Client: Which surface does this minibinder cover? The target is a SWIM-type domain-containing protein from Thermomonosporaceae, possibly just one domain of it.

Target sequence: MERREAAIREAGYKPHQVESARELIEDGAIVPLHGDLFVVVSSDGSEFYETTAHTCGCPAFEAGRRCYHRAAVLLAA

Starting binder: SKKKISLKELRKMAREAVKEAKKNGSDSYKKEMKKFKEFGIESKEDIKKAQREIIKEIEENSGESAKEEKRIAKSIMANLYKIFKENN

Co-folded model of the target and the binder:
């Protein structure tokens, strides 16, 4: 996991995004669906997003910003 | 017609369904999905709505244990979402 965290930081994810992604994995809040697709639960627990390394259903992705959900997929892959 | 279900009972049903799916694969869960349909849980959208209600109940009623209860609920319901997605 630490090698993947370093790669994610080099790709431009901020420290708090990497930390939130780690927390999702520790909580068991990220589950593989099929292929490269995962379901990711939001930090507050109230939303589900279908997420790949490159796409996510969350508002940050729709606005063109990086999101911790994709960082979590990169850590879990 | 649909029956009312307590959120506690729904969480118990979800826990058992995830356990069965992990043991026997998600295809073996089709019989259990009829039980969820009886309570109005037929789609991933219904799971999203149920999860919002579960999180709200935990925040209102669990005090210091809320963080751990939310963690458990997130994990269980993410797996239930997967089961519904794979069988719909």
């Amino acid at each position: 996991m630490e090698r993947r965290e370093a790669a994610i930081r080099e790709a431009g994810y901020k420290p708090h995004q990497v930390e939130s992604a780690r927390e999702l994995i520790e909580d068991g809040a990220i589950v593989p669906l099929h292929g490269d697709l995962f379901v990711v639960v939001s930090s507050d627990g109230s939303e589900f997003y279908e997420t790949t390394a490159h796409t996510c259903g969350c508002p940050a992705f729709e606005a063109g910003r990086r999101c911790y959900h994709r960082a979590a997929v990169l850590l879990a892959a | 017609s649909k029956k009312k279900i307590s959120l506690k009972e729904l969480r118990k049903m979800a826990r058992e369904a995830v356990k069965e799916a992990k043991k026997n694969g998600s295809d073996s869960y089709k019989k259990e999905m009829k039980k969820f349909k009886e309570f109005g849980i037929e789609s991933k959208e219904d799971i999203k709505k149920a999860q919002r209600e579960i999180i709200k109940e935990i925040e209102e009623n669990s005090g210091e244990s809320a963080k751990e209860e939310k963690r458990i609920a997130k994990s269980i319901m993410a797996n239930l979402y997967k089961i519904f997605k794979e069988n719909n």

Consultant: It covers a patch of strands bearing the target's V31, L33, V39, V41 and F48, bordered by acidic D27, E47 and E50 and a loop running from S42 to E47. The binder meets it with helices 3 and 4. Every structure and binding effect here is computed, not measured. Each mutant is built on the reference, the best design so far, and compared with it.

Client: Does R52E+R71E+N79T bind more or less avidly than the starting design?

Consultant: Far less avidly, by prediction, and no reliable pose emerges. The binder's R52 and R71 normally form salt bridges with the target's E47 and D27, while its N79 only grazes the target's V31. Both charge reversals put acid against acid, a plausible cause, though their shares can't be separated.

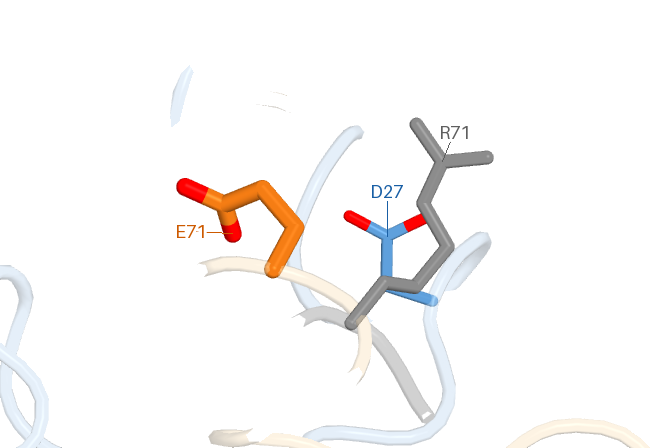
R71E beside the target's D27, with the old side chain gray, the new one orange and target residues blue. Throughout, dashed lines are the polar contacts of just the one model drawn; the description keeps to bonds found in a majority of the models.

Client: I can only afford mutants that improve binding. Does R52E alone qualify?

Consultant: It doesn't; predicted binding drops sharply. In helix 3, arginine lies against the target's S46 and pairs with its E47. Glutamate hardly reaches S46 and loses the pairing. The binder's K48 picks up E47, but other contacts with the target's G45 and E50 disappear. This acidic edge seems to favor a positive partner.

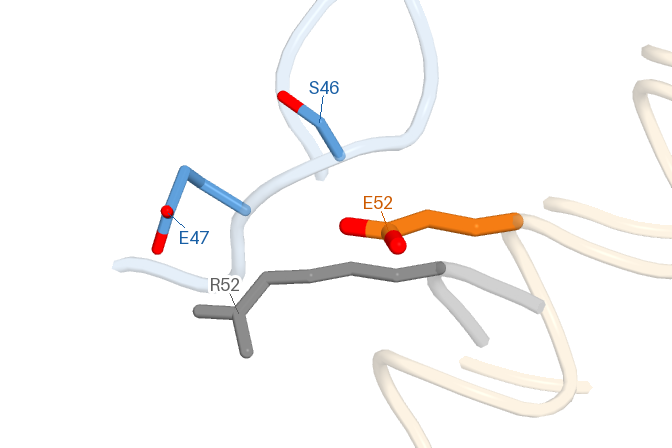
R52E with the target's S46 and E47.

Client: Evaluate Q51Y+A78P+K85N: better binder, worse or equivalent?

Consultant: Much worse, as modelled. Tyrosine gives up glutamine's hydrogen bond to the target's G45 backbone and its contact with F48. Asparagine loses lysine's salt bridge to the target's E50. Proline touches more target residues than alanine, but lacks a backbone NH and may distort helix 4. Any of these could contribute.

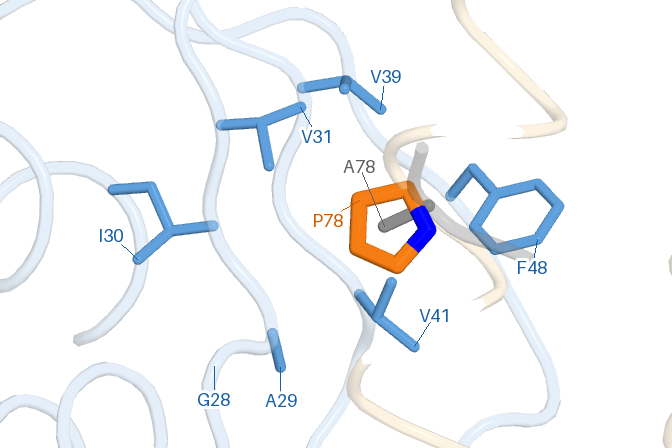
A78P among target residues including A29, V31, V39 and V41.

Client: Would S1G+Q51M+M77F bind more or less avidly than the reference?

Consultant: More avidly, the prediction says, so it becomes the reference. Methionine trades glutamine's hydrogen bond for broader packing across the target's V41, G45, S46, E47 and F48. Phenylalanine keeps position 77 against the target's F48, and position 1 makes no lasting contact. The binder's K48 gains a salt bridge to the target's E47, while its K44 and K74 lose theirs. Better nonpolar coverage of F48 is a reasonable explanation, but no edit is isolated.

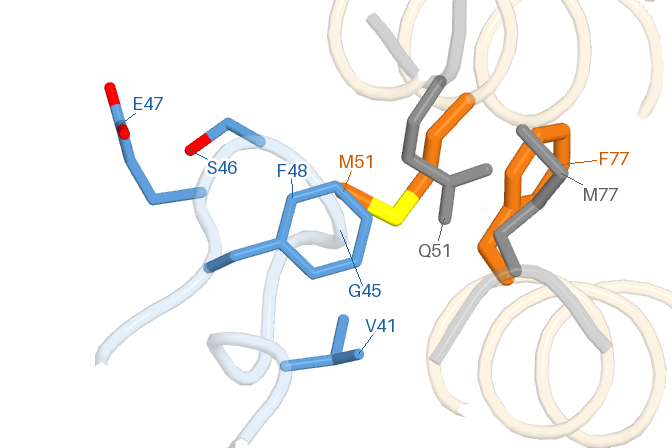
Q51M and M77F with the target's V41, G45, S46, E47 and F48.

Client: Is K74S worth paying for as an improvement?

Consultant: No; computed binding falls steeply. From helix 4, lysine stretches over the target's V41 and G45 and hydrogen-bonds to the S43 backbone. Serine merely brushes A29 and V41 there, and is probably too short to fasten that loop.

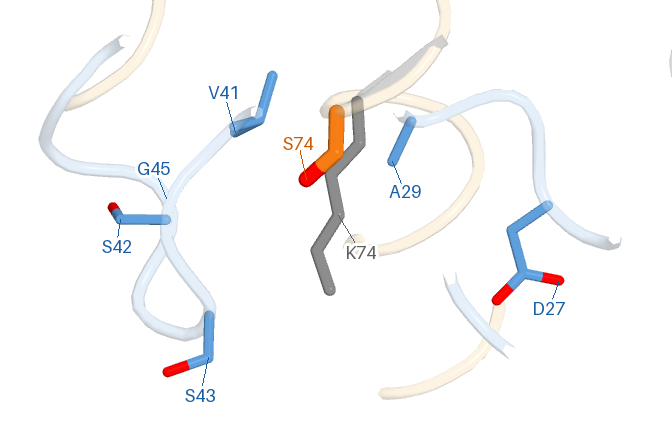
K74S near the target's A29, V41, S43 and G45.

Client: How does G1M+M33K+M51Q+A78P rate: better, worse or equivalent?

Consultant: Far worse, in the prediction. Binder positions 1 and 33 have no steady contact with the target. Glutamine regains its hydrogen bond to the target's G45 but covers less than methionine. With proline in helix 4, the binder's S75 loses its hydrogen bond to the target's G28, as in the earlier A78P mutant, and F77 leaves the target's F48. That hints at a disturbed helix without proving it.

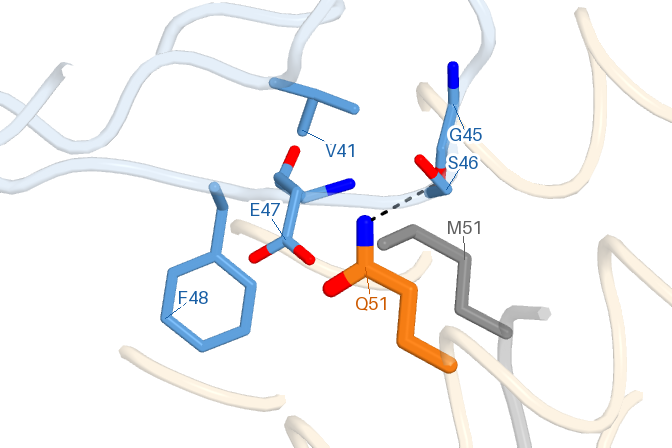
M51Q with the target's V41, G45, S46, E47 and F48.

Client: Can you tell me whether R52E+K74V+K85M binds more or less avidly?

Consultant: It is expected to bind far less avidly, and has no trustworthy pose. The edits remove the binder's salt bridges to the target's E47 and E50, along with the hydrogen bond to its S43 backbone. R52E is already damaging alone in the starting design, so the cost of the others is uncertain.

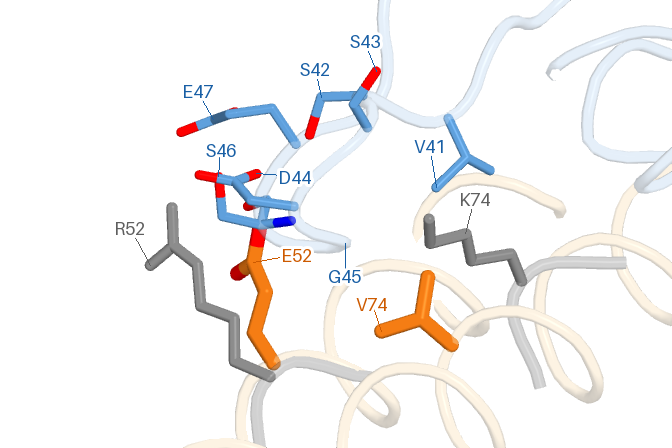
K74V and R52E, laid onto the earlier design's pose, beside the target's V41 to E47.

Client: Does R52N+S75L+Y81L+K82L earn a place in my budget?

Consultant: It doesn't; predicted binding is far lower, with no dependable placement. In the reference, the binder's R52, S75 and K82 hydrogen-bond to the target's backbone at S46, G28 and P32. Its Y81 lies across the target's L33, V39 and F48 and hydrogen-bonds to E50. Leucine side chains can't make such bonds, and asparagine lacks arginine's charge and reach.

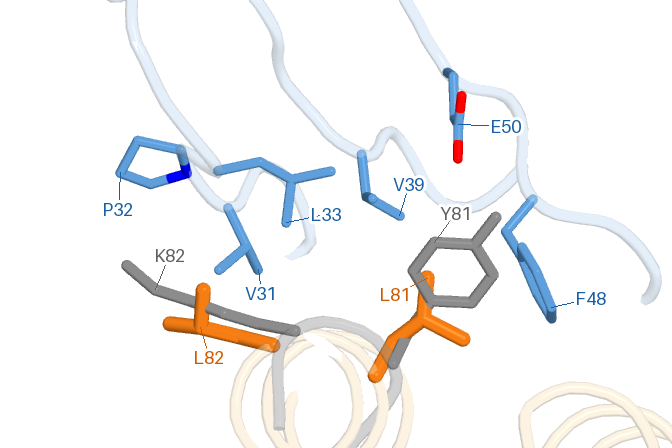
Y81L and K82L with the target's V31, P32, L33, V39, F48 and E50.

Client: What is the verdict on K48E+M51E+F77N+A78P?

Consultant: A much worse binder by computation, with no convincing pose. The binder's K48 ordinarily pairs with the target's E47, its M51 and F77 cover F48, and its A78 sits on A29 and V31. Acids beside E47, polar groups against an aromatic ring and a proline within a helix are all plausible liabilities.

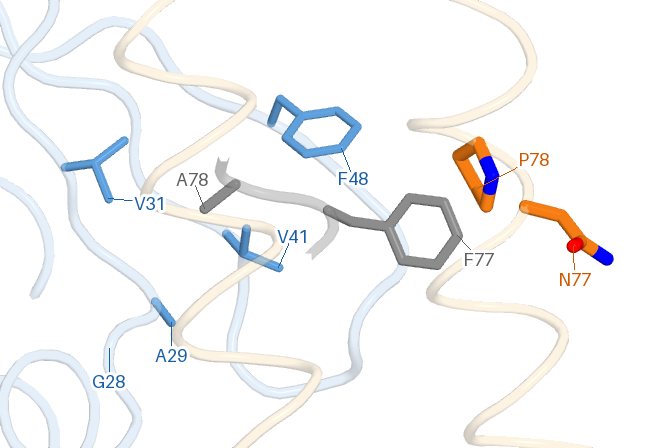
A78P and F77N, laid onto the earlier design's pose, near the target's A29, V31, V41 and F48.

Client: And is E64K more or less avid than the reference?

Consultant: Less avid, as predicted. This binder loop position makes no steady target contact with either side chain. Elsewhere, the binder's K74 regains its salt bridge to the target's D27, and its K48 touches S46, so the contacts don't explain the decline.

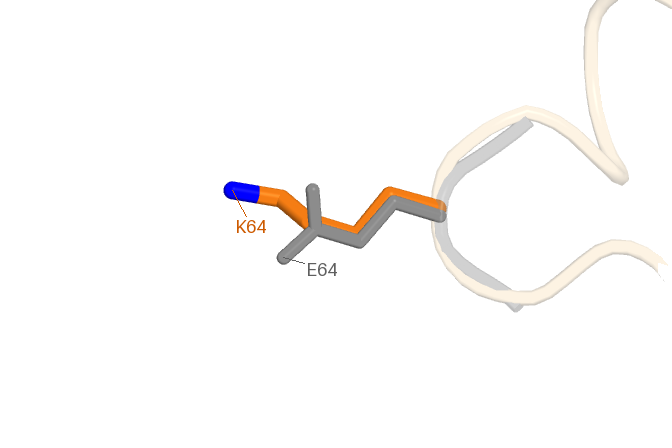
E64K, with no target residue close enough to draw.

Client: If I fund only gains in binding, does K74Y+F77T+Y81R qualify?

Consultant: No; modelled binding plunges, and the pose is unreliable. The mutant replaces the lysine that holds the target's S43 backbone and both binder rings that rest on the target's F48. Threonine is small and arginine charged, so neither is likely to cover that nonpolar patch as well.

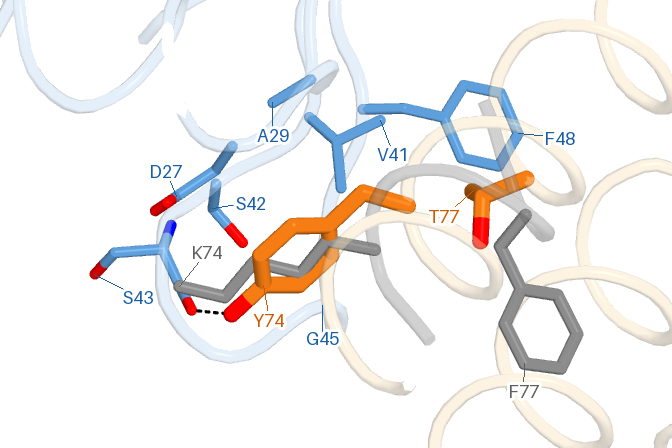
K74Y and F77T near the target's D27, V41, S43, G45 and F48.

Client: Assess F77H: better, worse or the same?

Consultant: Far worse, according to the prediction. Histidine still meets the target's F48, but the binder's M51 slips off the target's V41, and a restored salt bridge from binder K74 to target D27 doesn't compensate. I infer that this site needs a hydrophobic side chain, and that a polar ring is a poor substitute.

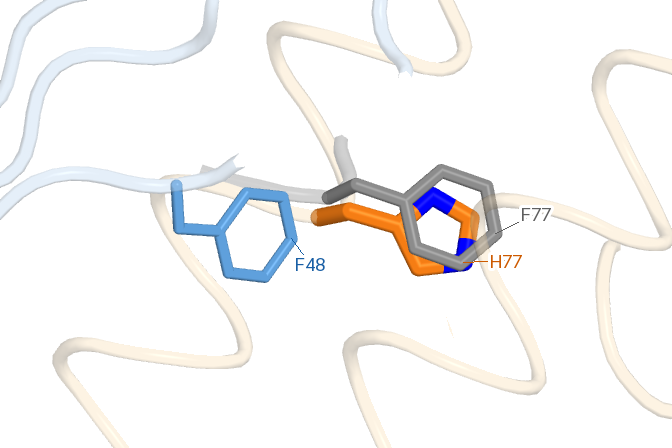
F77H against the target's F48.

Client: Should I expect I47D+K48V+R52Y+R71L to bind more or less avidly?

Consultant: Expect far less avid binding; no credible pose is found. Aspartate puts a charge where the binder's I47 touches the target's F48. The other edits strip away the positive partners of the target's E47 and D27. Both nonpolar packing and charge matching probably suffer.

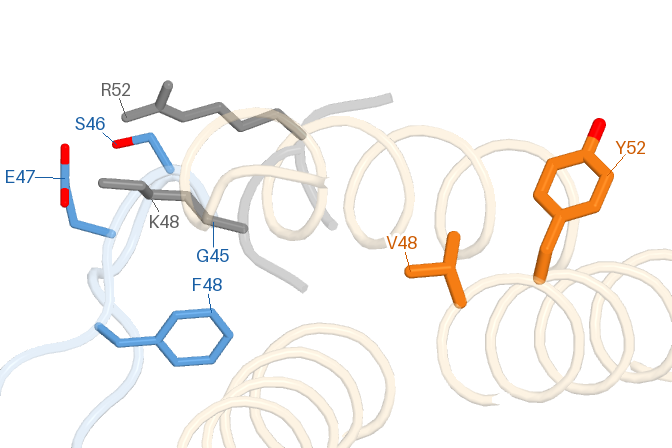
R52Y and K48V, laid onto the earlier design's pose, beside the target's G45, S46, E47 and F48.

Client: Does A14G+E42P+I47L+E86D justify the expense?

Consultant: It does; predicted binding goes up, and this is the new reference. Only position 47 has steady target contact, with leucine resting on the target's F48 as isoleucine does. The binder's K82 gains a hydrogen bond to the target's L33 backbone. Leucine may fit better, or the edits in helix 1, a loop and helix 4 may adjust the fold; the credit can't be assigned.

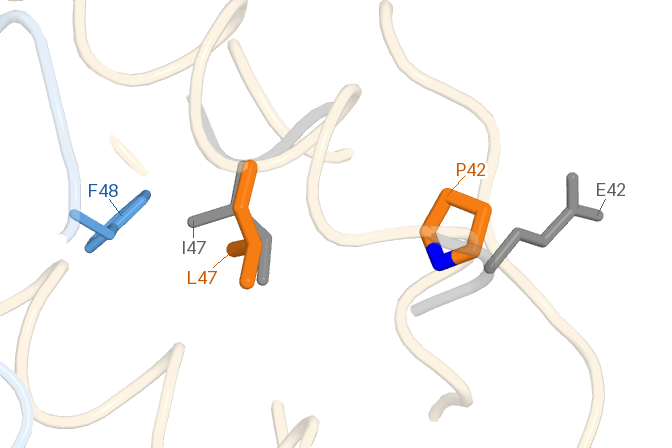
I47L and E42P, with the target's F48.

Client: Is K82V better, worse or equivalent?

Consultant: Worse, as computed. Valine keeps lysine's contacts with the target's V31 and L33 but loses the hydrogen bond to the L33 backbone. The binder's Y81 also comes off L33. The strand appears to reward a long side chain that both packs and donates a hydrogen bond.

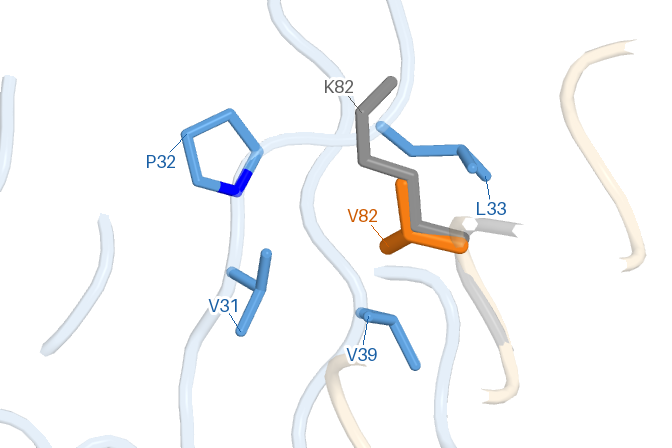
K82V with the target's V31, P32, L33 and V39.

Client: Where does R52Q+K74T+N79L fall, more avid or less?

Consultant: Far less avid in the model. Glutamine keeps the bond to the target's S46 backbone but offers E47 only a neutral hydrogen bond. Threonine loses lysine's links to the target's D27 and S43, contacting G45, E47 and F48 instead, while leucine settles on V31. The binder's M51 leaves the target's V41, G45 and S46. The binder seems to shift, with new contacts failing to replace the old.

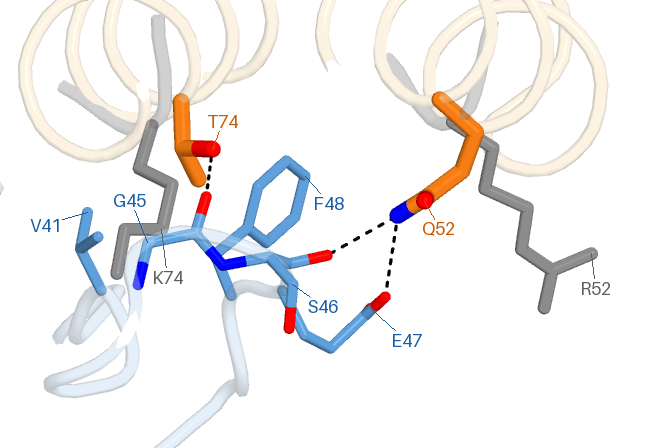
K74T and R52Q, with the old binder laid onto the new pose, near the target's V41, G45, S46, E47 and F48.

Client: Would G40I qualify for my budget?

Consultant: It would; predicted binding improves, making it the reference. Neither glycine nor isoleucine in this binder loop has steady target contact, and the only interface change is that the binder's M51 leaves the target's E47. Isoleucine might stiffen the loop, but the contacts don't account for the gain.

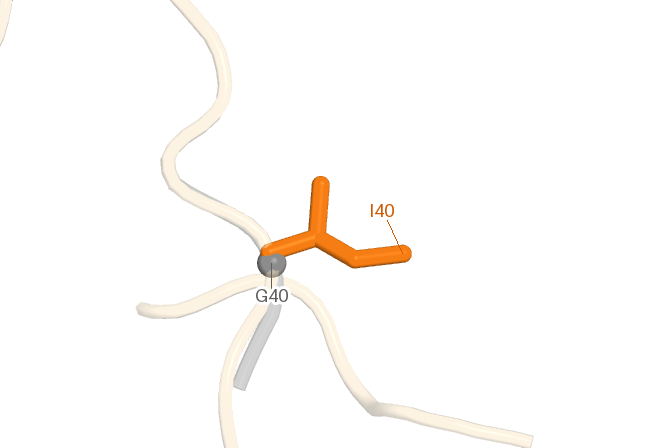
G40I, with no target residue near enough to show.

Client: Evaluate K74A: better binder, worse or equivalent?

Consultant: Worse, by prediction. Alanine still touches the target's V41 but gives up the D27 salt bridge, the G45 contact and the S43 hydrogen bond. The binder's R71 takes over the pairing with D27, perhaps softening the loss. Like serine, alanine apparently lacks the reach and charge this site favors.

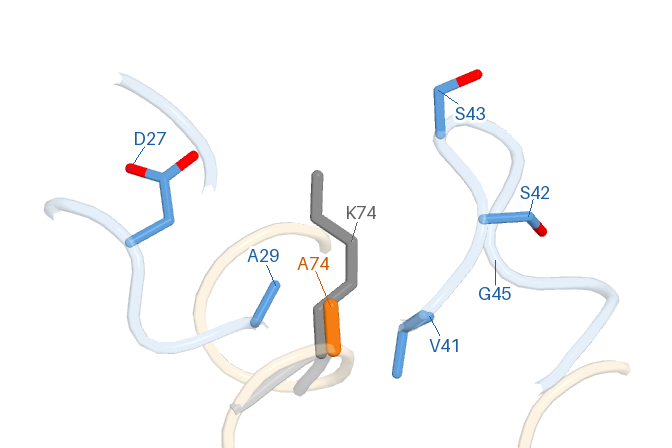
K74A near the target's D27, A29, V41, S43 and G45.

Client: Which design comes out best overall?

Consultant: The one carrying S1G+A14G+G40I+E42P+I47L+Q51M+M77F+E86D. It is predicted to bind far better than the start, with a confidently modelled interface.

Final binder: GKKKISLKELRKMGREAVKEAKKNGSDSYKKEMKKFKEFIIPSKEDLKKAMREIIKEIEENSGESAKEEKRIAKSIFANLYKIFKDNN

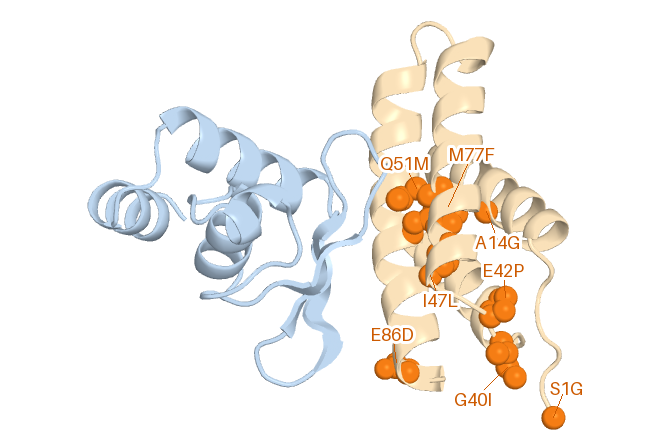
The final complex, with the target pale blue, the binder pale orange and side chains that differ from the start as orange spheres.

Client: So what does this target want from a binder?

Consultant: The predictions favor a hydrophobic center with long, positive side chains around it. The binder's L47, M51, F77 and Y81 cover the target's F48, with Y81 also hydrogen-bonding to E50. Small S75 and A78 sit against the target's G28, A29 and V31.

At the rim, the binder's K48 and R52 pair with the target's E47, K74 with D27, and K85 with E50, while R71 rests against D27. The binder's R52, K74 and K82 also hydrogen-bond to the target's backbone. Single edits support those positions and F77 most directly; the other interface preferences rest on contacts and combined edits.

The predictions argue against an acid at binder position 52, short side chains at 74 or 82, a polar ring at 77 and, less certainly, proline at 78. Binder loops deserve attention too, since edits there can move predicted binding either way without touching the target.